# Mutating a minibinder against a RelE/StbE toxin

The target is a bacterial mRNA interferase toxin of the RelE/StbE family, from a type II toxin-antitoxin system.

Target sequence, possibly one domain of the protein: MKPKAITFDSVFEKHWHKYLKGLTGKQKEHLRERLAIFKEDAFDKRLKTHRLKGNLKEYYAFSISYSDRIVFKIIEEEVVYFVEIGDHDVCY

The site combines an exposed strand edge with a hydrophobic patch bordered by charged helical residues.

Starting minibinder, 83 residues: MSNPLIVRSAGSGGRPSAAAMTFLIILHGGNPKALAEYAREQGISREDLERIARQYAEQNDDPEDVEEFRRFLAEVAEELERQ

Here is the predicted structure of the unmutated complex.
């Protein structure tokens, strides 16, 4: 699935800002590569995109680094809604 | 023209926040020409880019990062004004 739009929740925007402040330039380059893959196919195998379990089963997560992921859900017409970013403890 | 992925904030009037802009910069590989094409398509003006740069400076205490961001958006604005 190739996303047509990404919408940020206001809480996601705050977490995104904080997350970026903690990255080196090299880590930002790696993030760029992951987002570029997502832009072409949200379910590309390299992203390890998977549906969450239990109460979170409407959500997916994809890997943006060894330890970190973005949590999203798909709303109508291939619009993706980003809700969280962080490590396992933050996202699950 | 060649980049259909739209990035926006929930509840915004289509104007990107500093957060949306940093995301777009990452997506477009830090390429001012690509960002200018996006800005042109979305009706984002030089005034919008200057406002975004000031918003980023208010949120960020790293002067090197703030200056780099400002310079990049100035380059985007120059590309935006070219044919």
């Amino acid at each position: 699935m190739k996303p047509k739009a990404i919408t940020f929740d206001s809480v996601f925007e705050k977490h995104w800002h904080k997350y970026l402040k903690g990255l080196t330039g090299k880590q930002k380059e790696h993030l760029r590569e992951r987002l570029a893959i997502f832009k072409e196919d949200a379910f590309d195998k390299r992203l390890k995109t998977h549906r969450l379990k239990g109460n979170l089963k409407e959500y997916y997560a994809f890997s943006i680094s060894y330890s970190d992921r973005i949590v999203f859900k798909i709303i109508e017409e291939e619009v993706v809604y980003f809700v969280e970013i962080g490590d396992h403890d933050v996202c699950y | 023209m060649s980049n259909p992925l739209i990035v926006r904030s929930a509840g915004s009037g289509g104007r990107p926040s500093a957060a949306a802009m940093t995301f777009l910069i990452i997506l477009h590989g830090g390429n001012p020409k690509a960002l200018a094409e996006y800005a042109r398509e979305q009706g984002i003006s030089r005034e919008d880019l200057e406002r975004i740069a000031r918003q980023y400076a208010e949120q960020n205490d790293d002067p090197e990062d703030v200056e780099e961001f400002r310079r990049f958006l100035a380059e985007v604005a120059e590309e935006l004004e070219r044919q």

The binder's residues 6 to 10 run along the target strand, with L5 packing at one end. Its first helix lays F23, I26 and L27 across the patch, which includes target F8, W16 and L35. Below, residues belong to the binder unless marked as the target's.

All structures here are predictions, and each binding outcome is computed from them rather than measured.

## Round 1: M1N, I6V, T22S

Problem: What follows from M1N at the terminus, I6V in the strand and T22S in the first helix?

Solution: The set is predicted to be neutral, so the starting design remains the running best. V6 keeps the backbone hydrogen bonds to target K4 and I6, and S22 still bonds to target W16. Small additions, including N1 grazing target K2, bring no evident benefit.

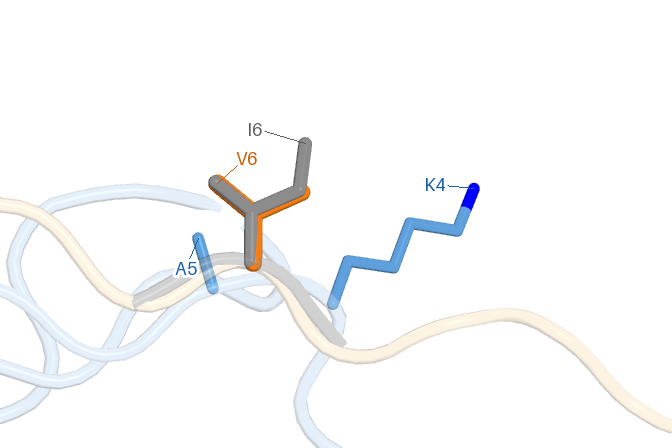
I6V beside target K4 and A5, with the old side chain gray, the new one orange and target residues blue. Each close-up shows one of several predicted models, with close polar atoms joined by dashes; a bond that most other predictions lack is treated as absent in the text.

## Round 2: L5W, S17H

Problem: How do two aromatic loop mutations, L5W and S17H, fare?

Solution: They give a large predicted loss. L5 ordinarily packs against target P3 through I6 and K39, while S17 hydrogen-bonds to target E13. Either ring may be too bulky, but the variant cannot be placed reliably enough to tell.

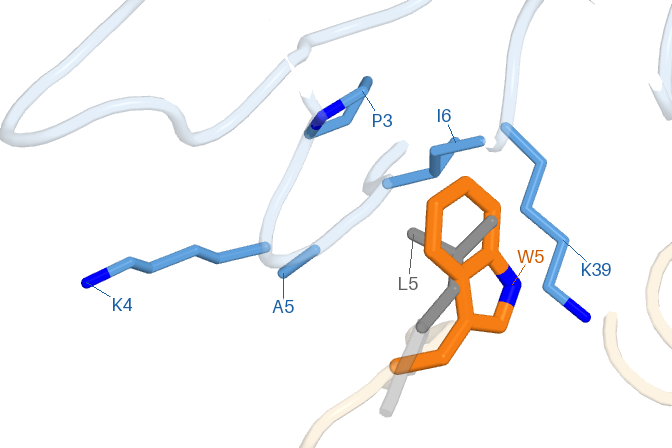
L5W with target P3, K4, A5, I6 and K39.

## Round 3: I6T, A10V, L27R

Problem: What happens with I6T in the strand, A10V just beyond it and L27R in the first helix?

Solution: The combination is predicted to be strongly deleterious, and its binding geometry is uncertain. L27 normally rests on target L35 and K39, so arginine may sacrifice hydrophobic packing and repel the lysine. The other mutations could disturb strand pairing.

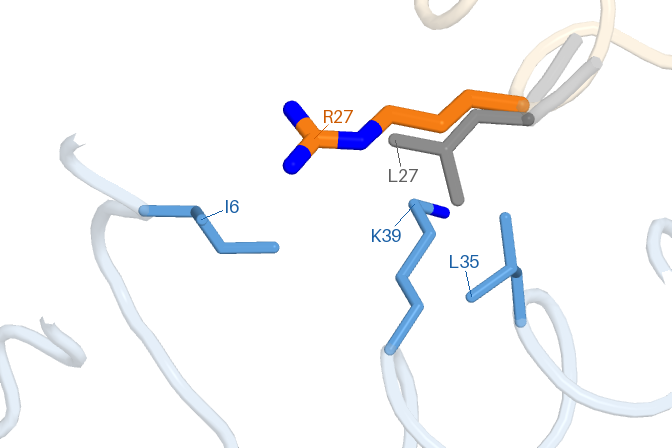
L27R, overlaid on the earlier pose, with target I6, L35 and K39.

## Round 4: I6V, M21F, T22S

Problem: What if I6V and T22S come with M21F in the first helix?

Solution: A predicted gain makes this the running best. V6 and S22 preserve their predecessors' hydrogen bonds, and A20 now meets target F8, all as in round 1. The difference is having M21F instead of M1N, yet neither M21 nor F21 steadily touches the target, so the contacts leave the gain unexplained.

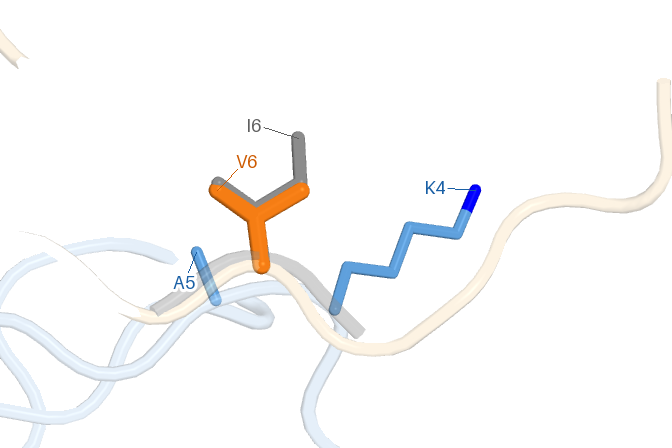
I6V next to target K4 and A5.

## Round 5: S17T, R40K

Problem: Do S17T in the loop and R40K in the second helix matter?

Solution: The pair is predicted to be deleterious. T17 keeps the hydrogen bond to target E13 and adds packing there, while position 40 stays off the interface. N60 gains a bond to target H17, but A19 loses its backbone bond to target W16, possibly the costlier change.

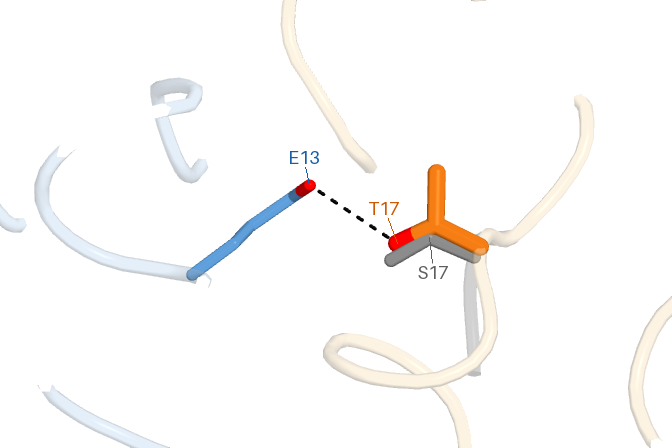
S17T beside target E13.

## Round 6: L5E, R8K, F23S

Problem: How does the binder respond to L5E, the strand mutation R8K and the helix mutation F23S?

Solution: The predicted loss is large, and no dependable complex emerges. In the running best, F23 contacts target I6, F8, W16, L35 and F82. Serine probably leaves that hydrophobic surface unfilled, while glutamate puts charge where L5 packs; their effects cannot be separated.

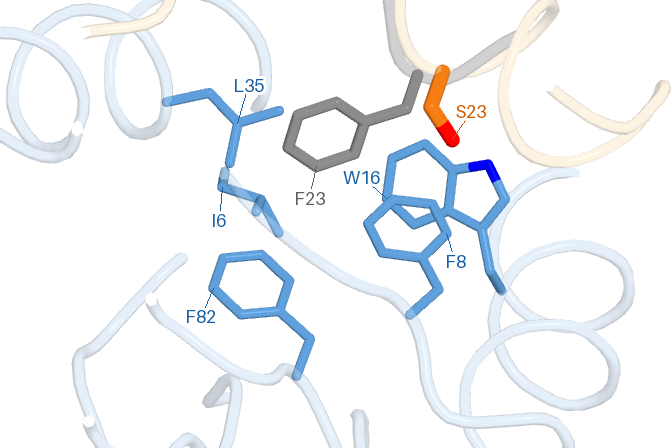
F23S, superimposed on the earlier pose, with target I6, F8, W16, L35 and F82.

## Round 7: L5A, F23V, Q59Y

Problem: What about the smaller hydrophobic residues of L5A and F23V, with Q59Y in the third helix?

Solution: Together they are predicted to be strongly deleterious. The binder's placement is unresolved. Alanine and valine may lack the reach of L5 and F23, and tyrosine replaces a glutamine that hydrogen-bonds to target H17.

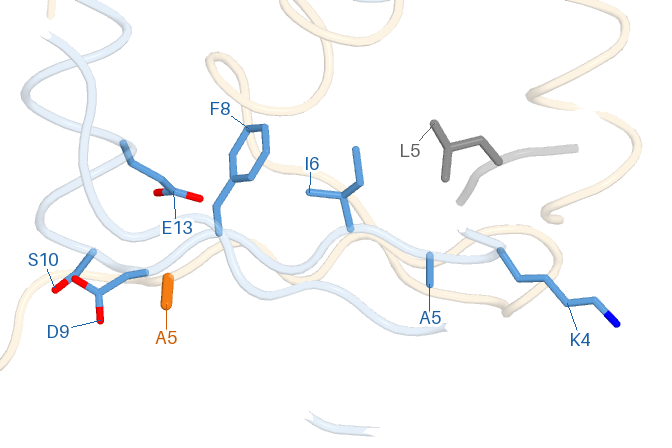
L5A, laid onto the earlier pose, with target K4, A5, I6, F8, D9, S10 and E13.

## Round 8: L5I, R8L, S22A

Problem: Where do L5I, R8L and S22A lead?

Solution: They lead to a large predicted loss. L8 retains the strand pairing, but I5 loses target K4, and A22 has no hydroxyl to bond with target W16. A19's bond to that tryptophan and I26's contact with target L31 also disappear, suggesting a less well seated helix.

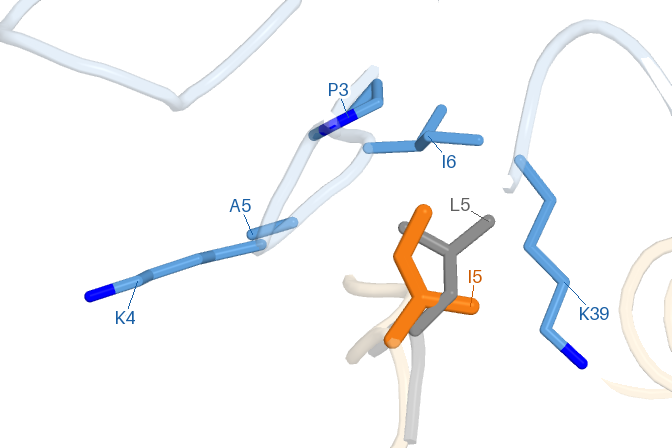
L5I among target P3, K4, A5, I6 and K39.

## Round 9: L5F, I26S, L27E

Problem: What results when L5F accompanies I26S and L27E in the first helix?

Solution: A large loss is predicted, without a trustworthy pose. I26 normally covers target L20, L31 and R32, and L27 covers target L35 and K39. Polar replacements probably suit this leucine-rich surface poorly, despite the positive charges nearby.

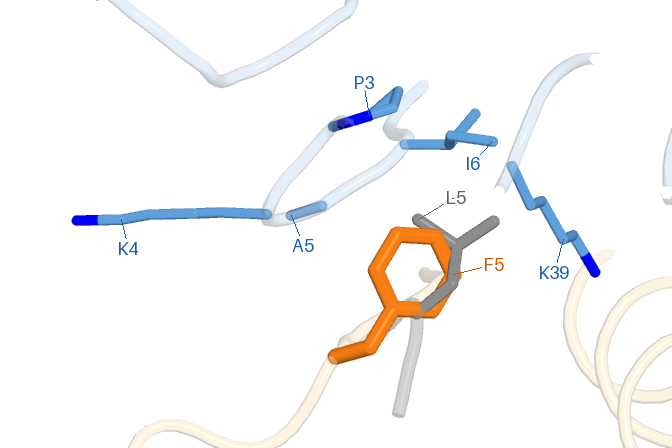
L5F with target P3, K4, A5, I6 and K39.

## Round 10: S17T, K33R

Problem: How does S17T fare with another second-helix partner, K33R?

Solution: This pairing also gives a predicted loss. T17 still bonds to target E13, and position 33 makes no steady contact. A19 again loses its bond to target W16, hinting that threonine's extra methyl disturbs the start of the helix.

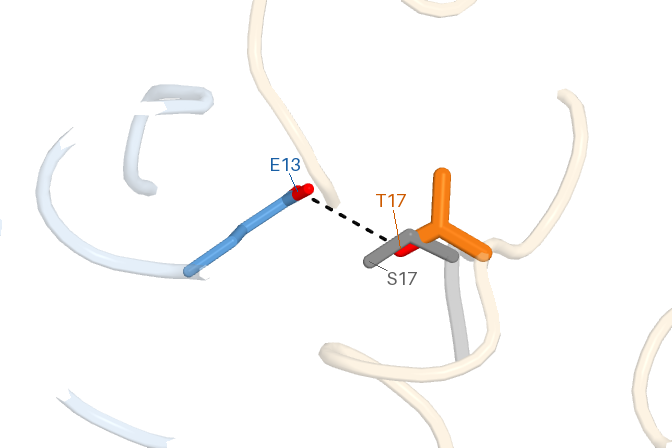
S17T and target E13.

## Round 11: A20I, F23V, I26W

Problem: What does redistributing the first helix's bulk through A20I, F23V and I26W do?

Solution: It is predicted to be highly deleterious, leaving the docking uncertain. A20 sits against target F8, and I26 against target L20, L31 and R32. Larger residues may crowd those spots without replacing the packing of F23's ring.

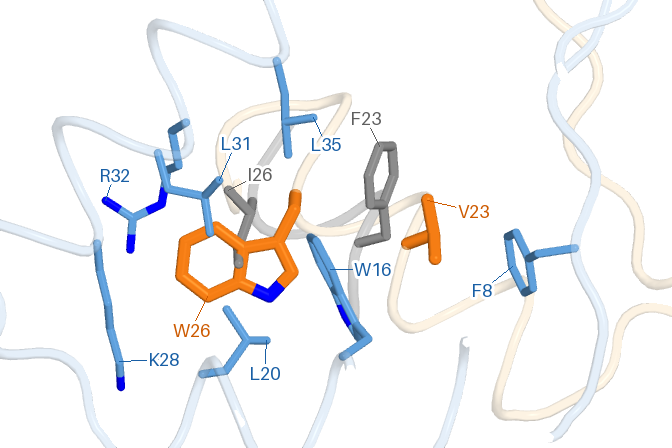
I26W and F23V with target F8, W16, L20, K28, L31, R32 and L35.

## Round 12: L5F, V6A, R8Q

Problem: How do L5F, V6A and R8Q, in and beside the strand, affect the design?

Solution: They produce a large predicted loss. Backbone pairing survives, but F5 loses target P3, A6 loses target A5, and A19's bond to target W16 goes. Strand pairing seems to need support from side-chain packing.

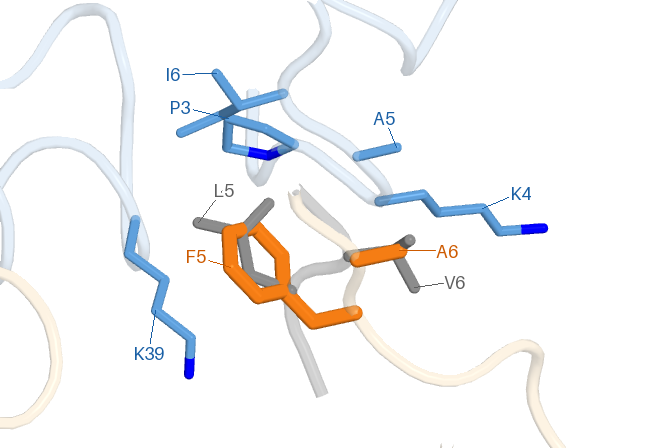
L5F and V6A against target P3, K4, A5, I6 and K39.

## Round 13: G13N, Q59V

Problem: What comes of G13N in a loop and Q59V in the third helix?

Solution: The pair is predicted to be beneficial, and both join the running best. V59 packs against target H17, replacing glutamine's hydrogen bond. A nonpolar contact with the ring may be worth more than a bond that competes with water, though N13 could contribute without touching the target.

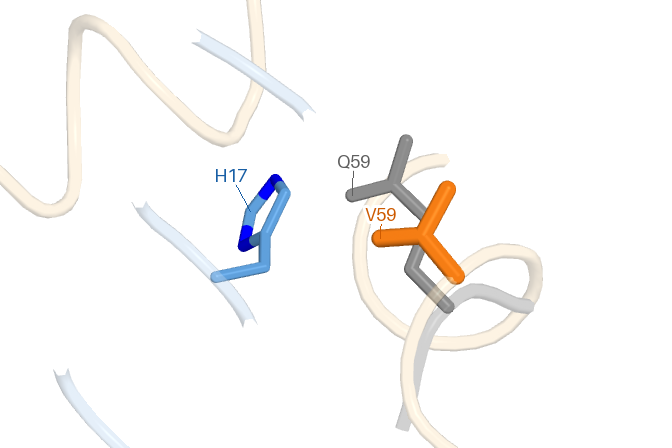
Q59V beside target H17.

## Round 14: N3T, F23Y, V59I

Problem: What is the effect of N3T near the terminus, together with F23Y and V59I?

Solution: The result is a predicted loss. Y23 and I59 keep their predecessors' partners, while T3 drops the contact with target K2. That lapse, or burial of tyrosine's hydroxyl, may outweigh new contacts elsewhere with target T7 and A36.

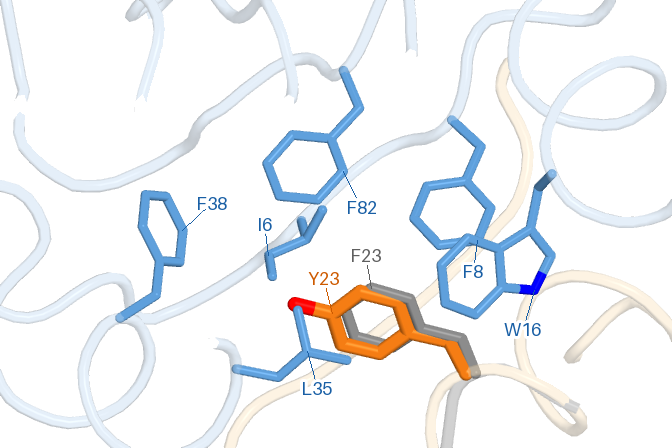
F23Y among target I6, F8, W16, L35, F38 and F82.

## Round 15: V6I, S9L, A18T

Problem: How do the strand mutations V6I and S9L combine with A18T in the first helix?

Solution: They are predicted to be strongly deleterious. I6 keeps valine's contacts, L9 packs against target F8, which serine only brushes, and T18 grazes target E13 and H17. V59 loses target H17, so the added bulk may shift the binder.

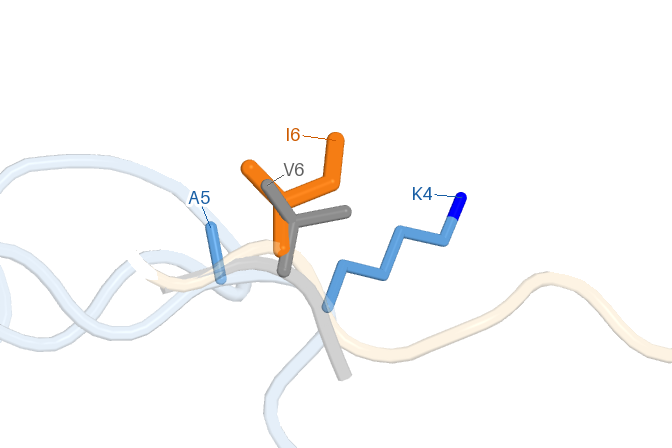
V6I beside target K4 and A5.

## Round 16: V6I, R8N, V59Q

Problem: What if the reversions V6I and V59Q accompany R8N?

Solution: A large predicted loss follows. N8 bonds to target T7 but loses the backbone pairing with target F8. I6 no longer packs against target A5, and both Q59 and A19 lose target H17, although N60 picks it up. Strand and helices alike appear to fit less well.

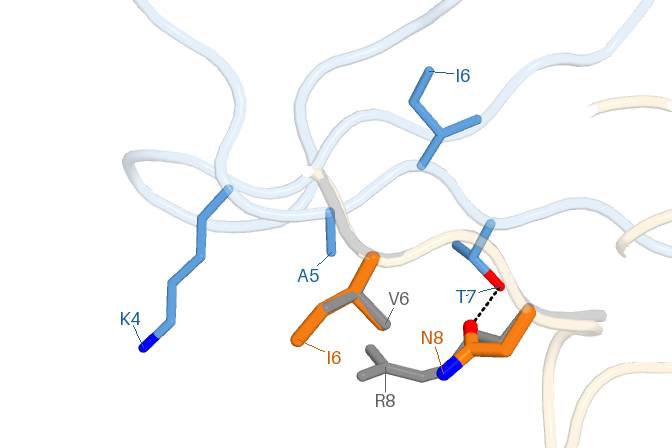
R8N and V6I with target K4, A5, I6 and T7.

## Round 17: V6I, E81D

Problem: How does V6I fare with E81D in the fourth helix?

Solution: Predicted binding is essentially unchanged, and the running best stays. I6 reproduces valine's contacts, and position 81 remains off the interface. This suggests that the losses in rounds 15 and 16 stem mainly from the other mutations.

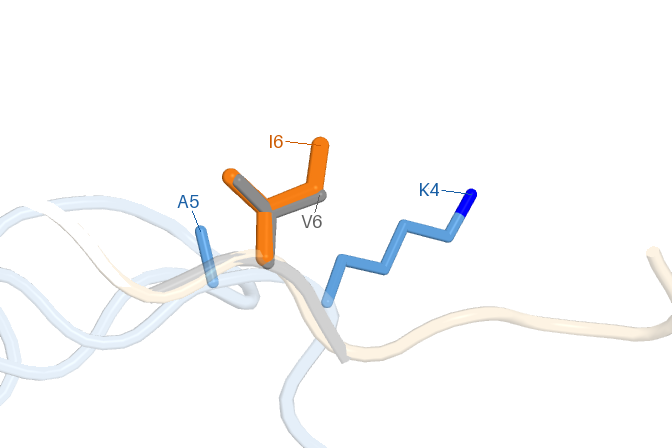
V6I alongside target K4 and A5.

## Round 18: A10K, E68A, Q83L

Problem: What do A10K after the strand, E68A in the fourth helix and terminal Q83L bring?

Solution: They bring a predicted gain and are carried forward. K10 keeps the backbone bond to target F8 and adds packing against target Y81, plausibly through lysine's long hydrocarbon stem. Positions 68 and 83 make no steady target contact, but indirect contributions cannot be excluded.

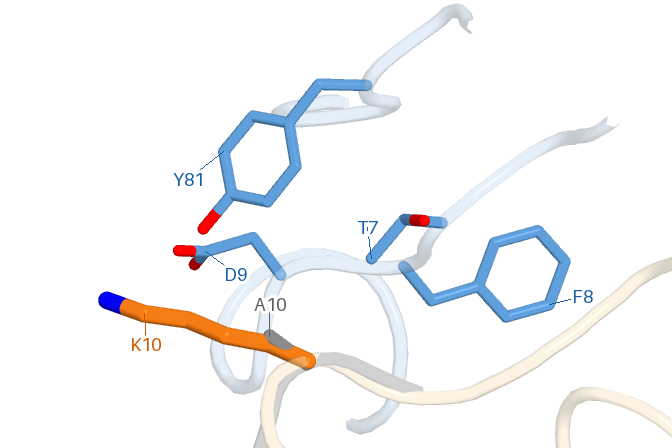
A10K with target T7, F8, D9 and Y81.

## The final design and what the target wants

The overall best, from round 18, carries I6V, A10K, G13N, M21F, T22S, Q59V, E68A and Q83L, a large predicted gain over the start.

Final sequence: MSNPLVVRSKGSNGRPSAAAFSFLIILHGGNPKALAEYAREQGISREDLERIARQYAEVNDDPEDVEAFRRFLAEVAEELERL

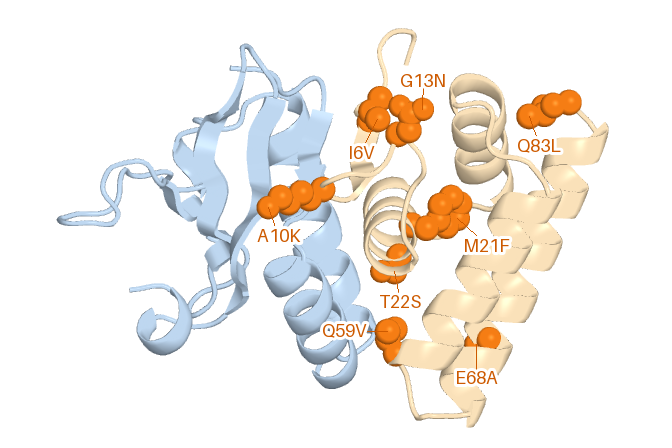
The final complex, with the target pale blue, the binder pale orange and side chains that differ from the start as orange spheres.

The predictions favor a binder whose backbone at positions 6, 8 and 10 pairs with target K4, I6 and F8. Supporting it are leucine at 5, valine or isoleucine at 6, and lysine at 10 reaching target Y81.

On the hydrophobic patch, they favor phenylalanine at 23 and aliphatic side chains at 26 and 27. Nearby, the preferred residues are small: serine at 9 and 17 for target E13, alanine at 19 and 20, and serine or threonine at 22 for target W16. Valine at 59 suits target H17.

Most of these preferences are inferred from grouped mutations. With that caution, the predictions argue against reshaping L5, shrinking F23, putting polar residues on the hydrophobic face, or adding bulk around the start of the first helix.